Engineer: The target is a DUF985 domain-containing protein, and the binder is a 67-residue minibinder.

Target sequence, possibly one domain of the protein: MKRITADEIIKALDLIPLTTEGGFFRQTWRDEYGTVIYYLITPESWSSLHRLTIAETWHFYAGDPLKQLQIFPDGRTERVEFSTELLNGQRPQLICPADVWQATRLAEGGEWALTGTTMAPGYTEDCIEFTDPEELAGAFPQHMELIKEFS

Starting binder: DFDDYDDELISIKKVYINGKKYLAYIYEFESDDPFSNTAKKKDGRYVTEYSYGEGKGIRIELEELDN

Where is the site?

Analyst: It spans the target's strands and loops from Asp14 to Arg30, a loop around Trp46, and the stretch from Tyr123 to Pro133. The binder meets it mostly with strand residues. All structures here are computed, as is every verdict on whether binding rises, falls or holds. Each trial modifies the incumbent, the best design so far.

Engineer: Does Y16K+N37S+I58Y+I60V leave binding unchanged?

Analyst: No, predicted binding drops sharply. In the starting binder, Tyr16 lies against target residues Phe130 to Pro133, Asn37 hydrogen-bonds to the target's Asp14 backbone, and Ile58 and Ile60 touch its Glu125 and Thr20. The variant has no reliable docked structure, so no single substitution can be blamed.

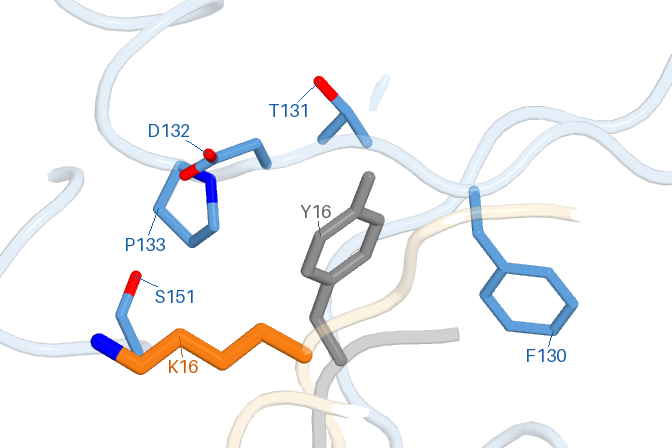
Y16K beside target Phe130 to Pro133 and Ser151, with the old side chain gray, the new one orange and target residues blue. Throughout, dashed lines are the polar contacts of just the one model drawn; the description keeps to bonds found in a majority of the models.

Engineer: Real talk, is T38S+G53P bad news for binding?

Analyst: No, good news: modelled binding rises, and both carry forward. Before and after, binder position 38 only grazes target Ile16, and loop position 53 target Arg30. Elsewhere, binder Phe35 gains contact with target Gln27, Thr28 and Trp29, while binder Tyr52 loses its backbone hydrogen bonds. Proline may stiffen the loop and reseat the binder, but the two effects cannot be separated.

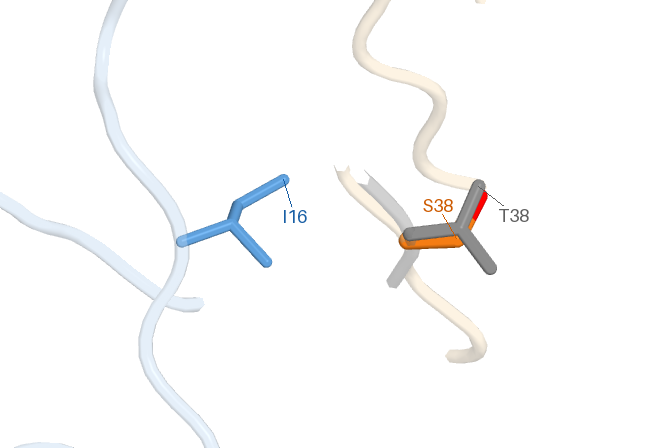
T38S with target Ile16.

Engineer: Say whether Y16F hurts or helps binding.

Analyst: Neither, by prediction, so the binder keeps Tyr16. Phenylalanine covers the same target stretch, Phe130 to Pro133, suggesting that the ring does the work and the hydroxyl is dispensable.

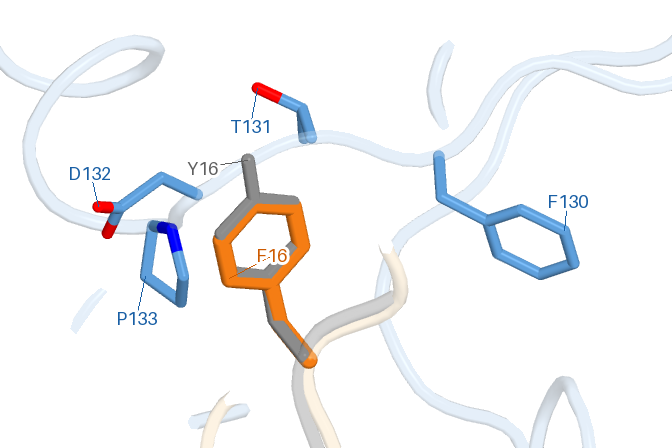
Y16F with target Phe130, Thr131, Asp132 and Pro133.

Engineer: After F35S, does the binder hold the target more or less avidly?

Analyst: Less avidly, the prediction suggests. Binder Phe35, on the third strand, spreads across the target from Gln27 to Arg30. Serine makes no lasting contact, probably because it is too small to cover that surface. Phe35 stays.

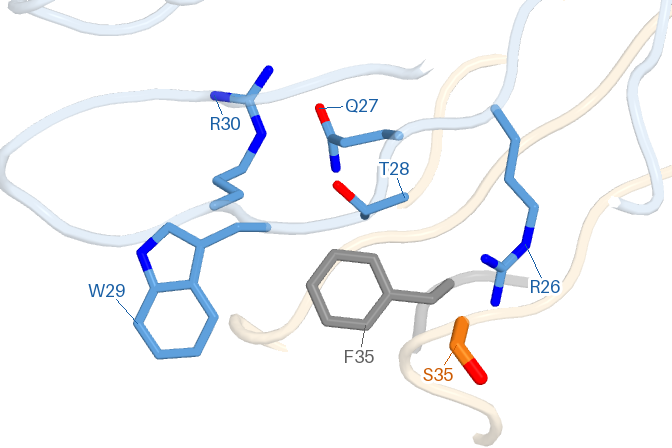
F35S with target Arg26 to Arg30.

Engineer: Evaluate the effect of P53D on affinity.

Analyst: Predicted affinity decreases. Aspartate, like proline, only brushes target Arg30, forming no salt bridge despite the opposite charge, and binder Phe35 loses target Gln27. The binder keeps Pro53, whose value may lie in shaping the loop.

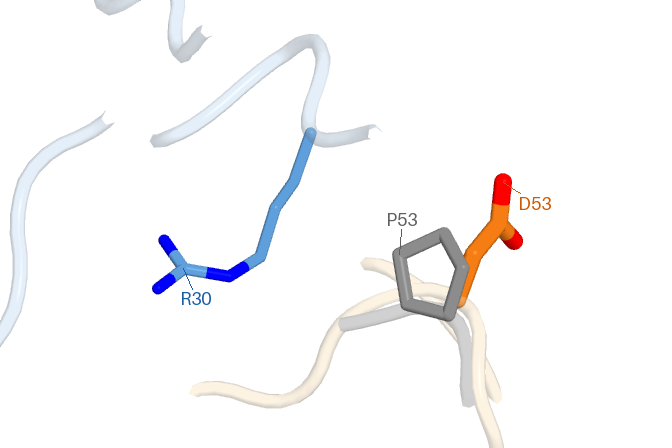
P53D with target Arg30.

Engineer: Does L62G leave binding unchanged?

Analyst: Yes, essentially unchanged in the model. Binder Leu62, on the last strand, rests against target Thr19. Glycine gives that up, and binder Thr48 also loses its packing there, while binder Tyr50 picks up target Gln27. The leucine contact looks expendable, but with no gain the incumbent stands.

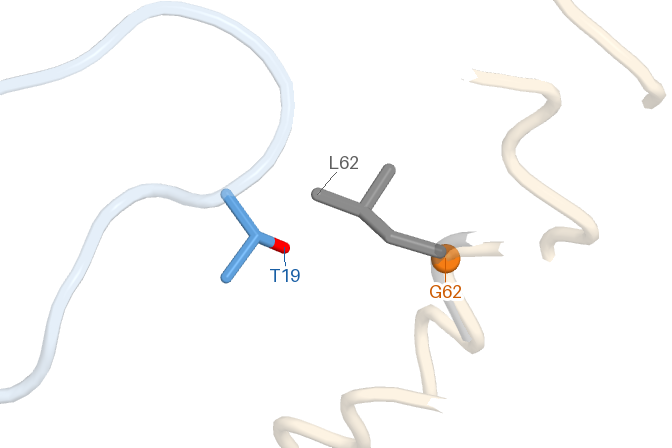
L62G with target Thr19.

Engineer: Is F35E+N37S+T48V+I58Y bad news?

Analyst: Yes, predicted binding suffers badly, and no trustworthy complex emerges. The binder gives up the Phe35 ring and the hydroxyl with which Thr48 bonds to target Thr19. N37S and I58Y also appeared in the first trial, which makes them suspects, though neither is isolated.

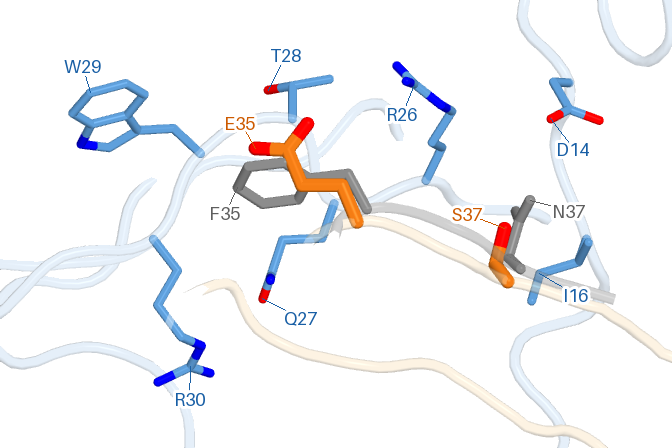
F35E and N37S with target Asp14, Ile16 and Arg26 to Arg30.

Engineer: Does N37Q hurt or help?

Analyst: It is predicted to hurt severely, so Asn37 stays. On the binder's third strand, the longer glutamine keeps asparagine's contacts with target Ile16 and the Asp14 backbone, and adds a hydrogen bond to the target's Phe25 backbone and packing against its Arg26. These richer contacts do not explain the loss.

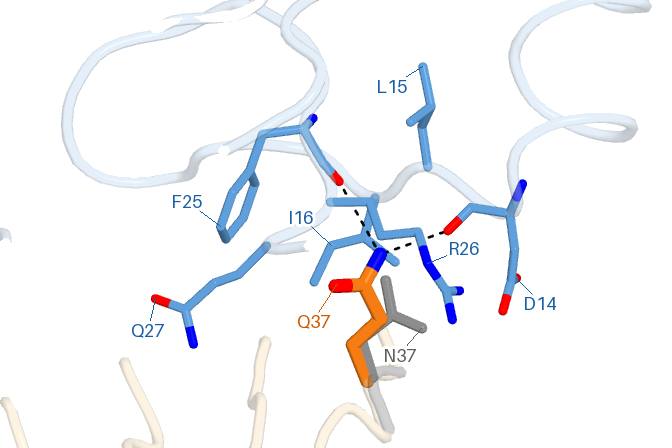
N37Q with target Asp14 to Ile16 and Phe25 to Gln27.

Engineer: After Y50I, is the target bound more or less avidly?

Analyst: Far less avidly, as computed. Binder Tyr50, on the fourth strand, leans on target Phe25 and hydrogen-bonds to target Glu125. Isoleucine retains only Phe25, while binder Ile10 loses target Glu125 and binder Phe35 loses target Gln27. Tyrosine, which stays, plausibly ties together two separate stretches of the target.

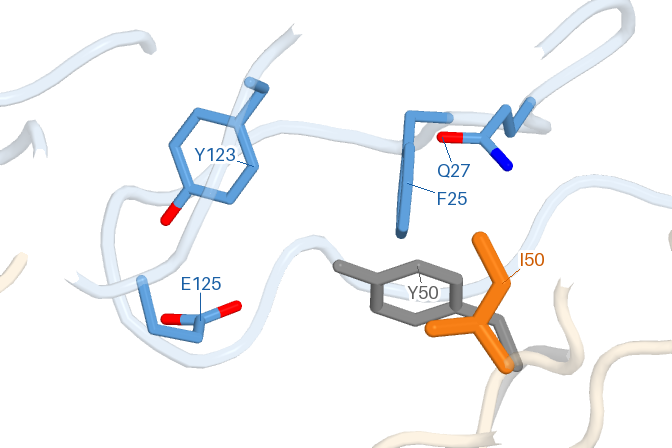
Y50I with target Phe25, Gln27, Tyr123 and Glu125.

Engineer: Evaluate A24S+Y50M.

Analyst: Expected affinity falls steeply. Binder position 24 hardly reaches target Thr20 as either residue. Methionine touches target Phe25 and Gln27 but cannot replace the bond to Glu125, and binder Ile10 and Phe35 lose the same contacts as with Y50I. That parallel points to position 50, although A24S may contribute.

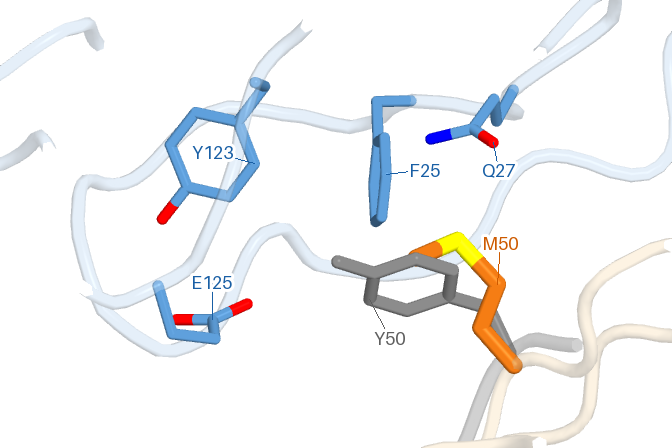
Y50M with target Phe25, Gln27, Tyr123 and Glu125.

Engineer: Does S51T leave binding unchanged?

Analyst: No, predicted binding goes up, and this becomes the incumbent. Neither serine nor threonine makes a persistent target contact. Neighboring binder Tyr50 gains target Gln27, while binder Thr48 lets go of target Thr19. Threonine's branched side chain suits strands, so it may steady the one bearing Tyr50.

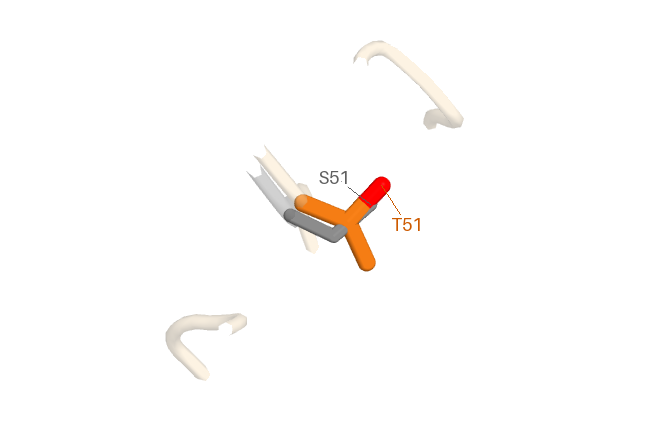
S51T, with no target residue near enough to draw.

Engineer: Is K14D+Y50F+I58E+L62V bad news for binding?

Analyst: Yes, modelled binding suffers heavily. Binder Phe50 still meets target Phe25 but loses Gln27 and, lacking a hydroxyl, the bond to Glu125. Binder Glu58 puts a negative charge beside that same glutamate. Either could be costly. Binder position 14 still skims target Phe130, and Val62 keeps leucine's contact with target Thr19.

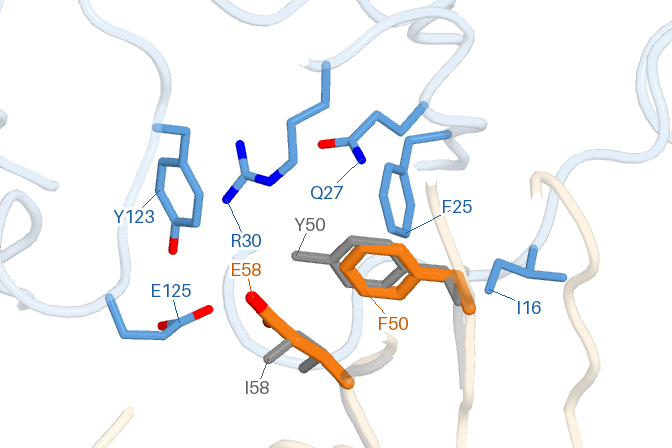
Y50F and I58E with target Ile16, Phe25, Gln27, Arg30, Tyr123 and Glu125.

Engineer: Say whether K13I+I17N+N18I+Y46H hurts or helps.

Analyst: It hurts, according to the prediction. Isoleucine cannot make binder Lys13's hydrogen bonds to the target backbone at Glu125 and Ile128, and binder His46 loses tyrosine's contact with target Pro17. Binder Asn17 trades packing on target Glu21 for a bond to the Thr19 backbone, and binder Ile18 settles against target Trp46. The losses apparently outweigh the gains.

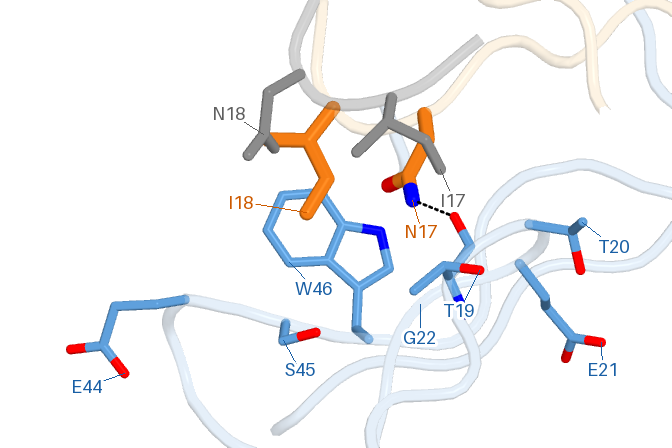
I17N and N18I with target Thr19 to Gly22 and Glu44 to Trp46.

Engineer: With Y5E+Y52G, is binding more or less avid?

Analyst: Much less avid, the model indicates. Binder position 5 has no stable target contact either way. Binder Tyr52 lies against target Arg30, whereas glycine offers only a backbone hydrogen bond, and binder Tyr16 loses target Phe130. Removing the ring and loosening the fourth strand is the likelier cause, though Y5E is not excluded.

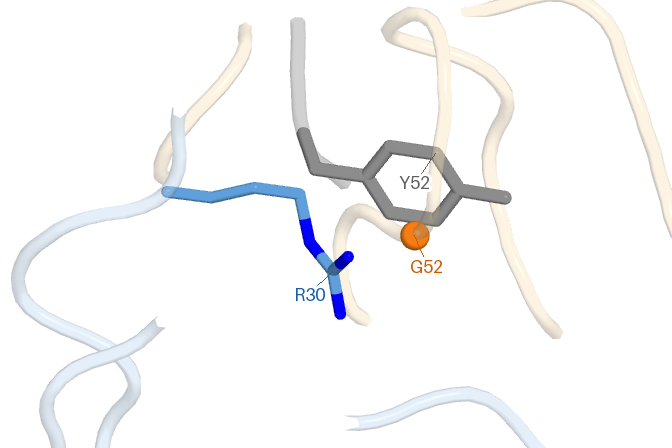
Y52G with target Arg30, the old binder laid onto the new pose.

Engineer: Evaluate the effect of A24R+S38N+Y46M+Y50F.

Analyst: Computed affinity decreases greatly, with no dependable binding arrangement to inspect. The binder again loses the Tyr50 hydroxyl, and larger side chains at 24 and 38 might crowd target Thr20 and Ile16. Methionine replaces the binder ring beside target Pro17. The cause remains unresolved.

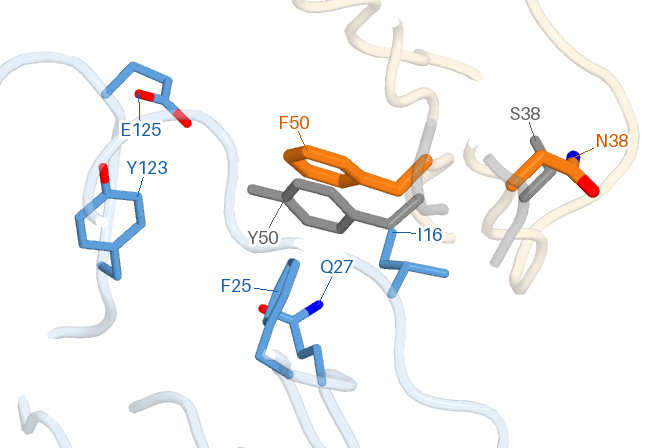
Y50F and S38N with target Ile16, Phe25, Gln27, Tyr123 and Glu125.

Engineer: Does I17K+N37Q+K41Y+Y46L leave binding unchanged?

Analyst: No, predicted binding goes up, and all four carry forward. Where binder Ile17 touched only target Glu21, lysine runs along Thr20 to Gly22 and bonds to the Thr19 backbone. Next to it, binder Asn18 gains hydrogen bonds to target Trp46 and Ser48. Binder Leu46 keeps target Pro17 and adds Thr19, while position 41 stays out of contact.

Binder Gln37 again bonds to the target's Asp14 and Phe25 backbones. N37Q alone was strongly unfavorable in an earlier incumbent, so either its effect depends on context or the other substitutions outweigh it.

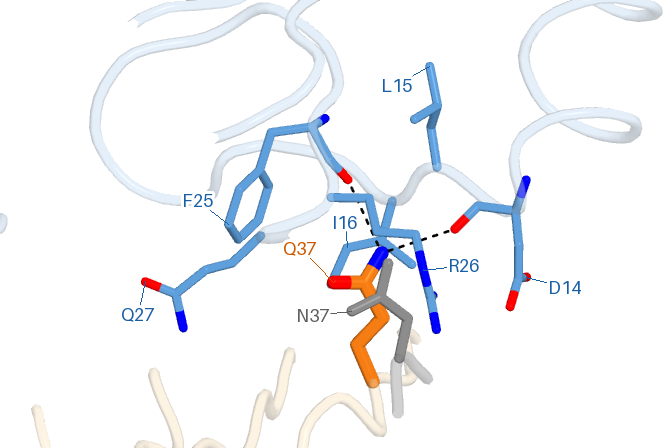
N37Q with target Asp14 to Ile16 and Phe25 to Gln27.

Engineer: Real talk, is N18Y+F35V+Q37L+P53W bad news?

Analyst: Yes, predicted binding suffers greatly. Binder Tyr18 holds target Trp46 but loses Ser48, Val35 falls out of contact, and Leu37 cannot form glutamine's hydrogen bonds. Binder Lys17 also loses its packing. Binder Trp53 now rests against target Arg30, evidently too little compensation.

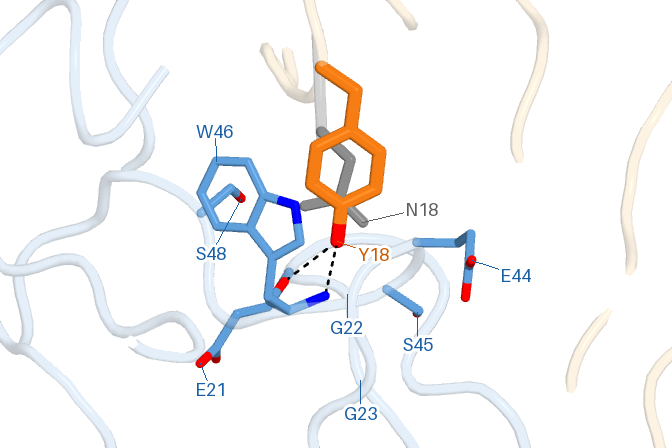
N18Y with target Glu21 to Gly23, Glu44 to Trp46 and Ser48.

Engineer: Does I58L hurt or help?

Analyst: Neither, as modelled, so Ile58 stays. Both side chains sit against target Glu125. Salt bridges appear from binder Lys13 to target Glu125 and from binder Glu54 to target Arg30, perhaps offsetting lost hydrogen bonds from binder Lys13 to target Ile128 and binder Tyr50 to target Glu125. That Tyr50 bond is apparently not indispensable in every setting.

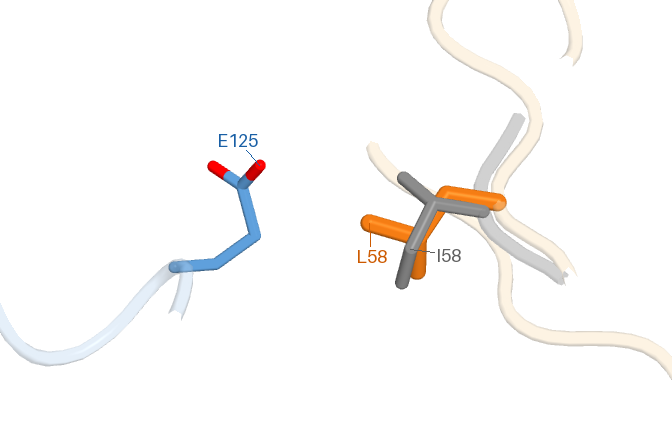
I58L with target Glu125.

Engineer: Which design is best overall?

Analyst: The one carrying I17K+N37Q+T38S+K41Y+Y46L+S51T+G53P. It is predicted to bind far better than the start, with a confidently modelled interface.

Final binder: DFDDYDDELISIKKVYKNGKKYLAYIYEFESDDPFSQSAKYKDGRLVTEYTYPEGKGIRIELEELDN

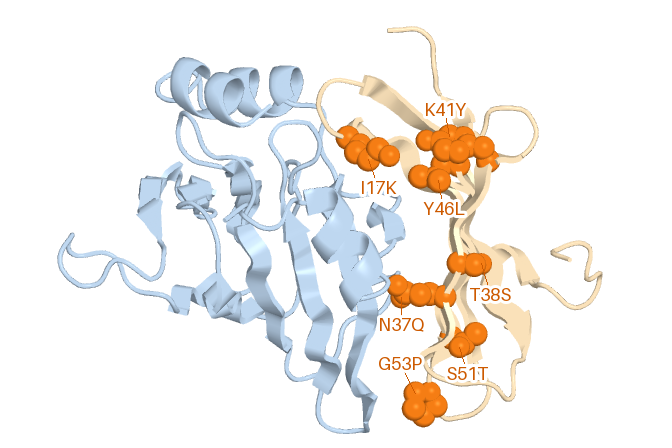
The whole final complex, with the target pale blue, the binder pale orange and side chains that differ from the start as orange spheres.

Engineer: What does this target want from a binder?

Analyst: The predictions favor aromatic side chains on the binder's strands: Tyr50 between target Phe25 and Glu125, Phe35 across target Gln27 to Arg30, tyrosine or phenylalanine at 16 beside target Pro133, and probably Tyr52 against target Arg30. Thr51 and Pro53 seem to help indirectly, through the binder's shape.

With less certainty, since they were varied in groups, they favor binder Lys13, Lys17 and Asn18 bonding to the target's backbone, and Leu46 against its Pro17 and Thr19. Position 37 appears to suit an amide, with glutamine favored only in combination. Position 58 accepts isoleucine or leucine, and 62 tolerates even glycine.

They argue against replacing Tyr50, shrinking Phe35, putting aspartate at 53 and, more tentatively, placing negative charge beside target Glu125. Extra contacts alone do not guarantee better predicted binding.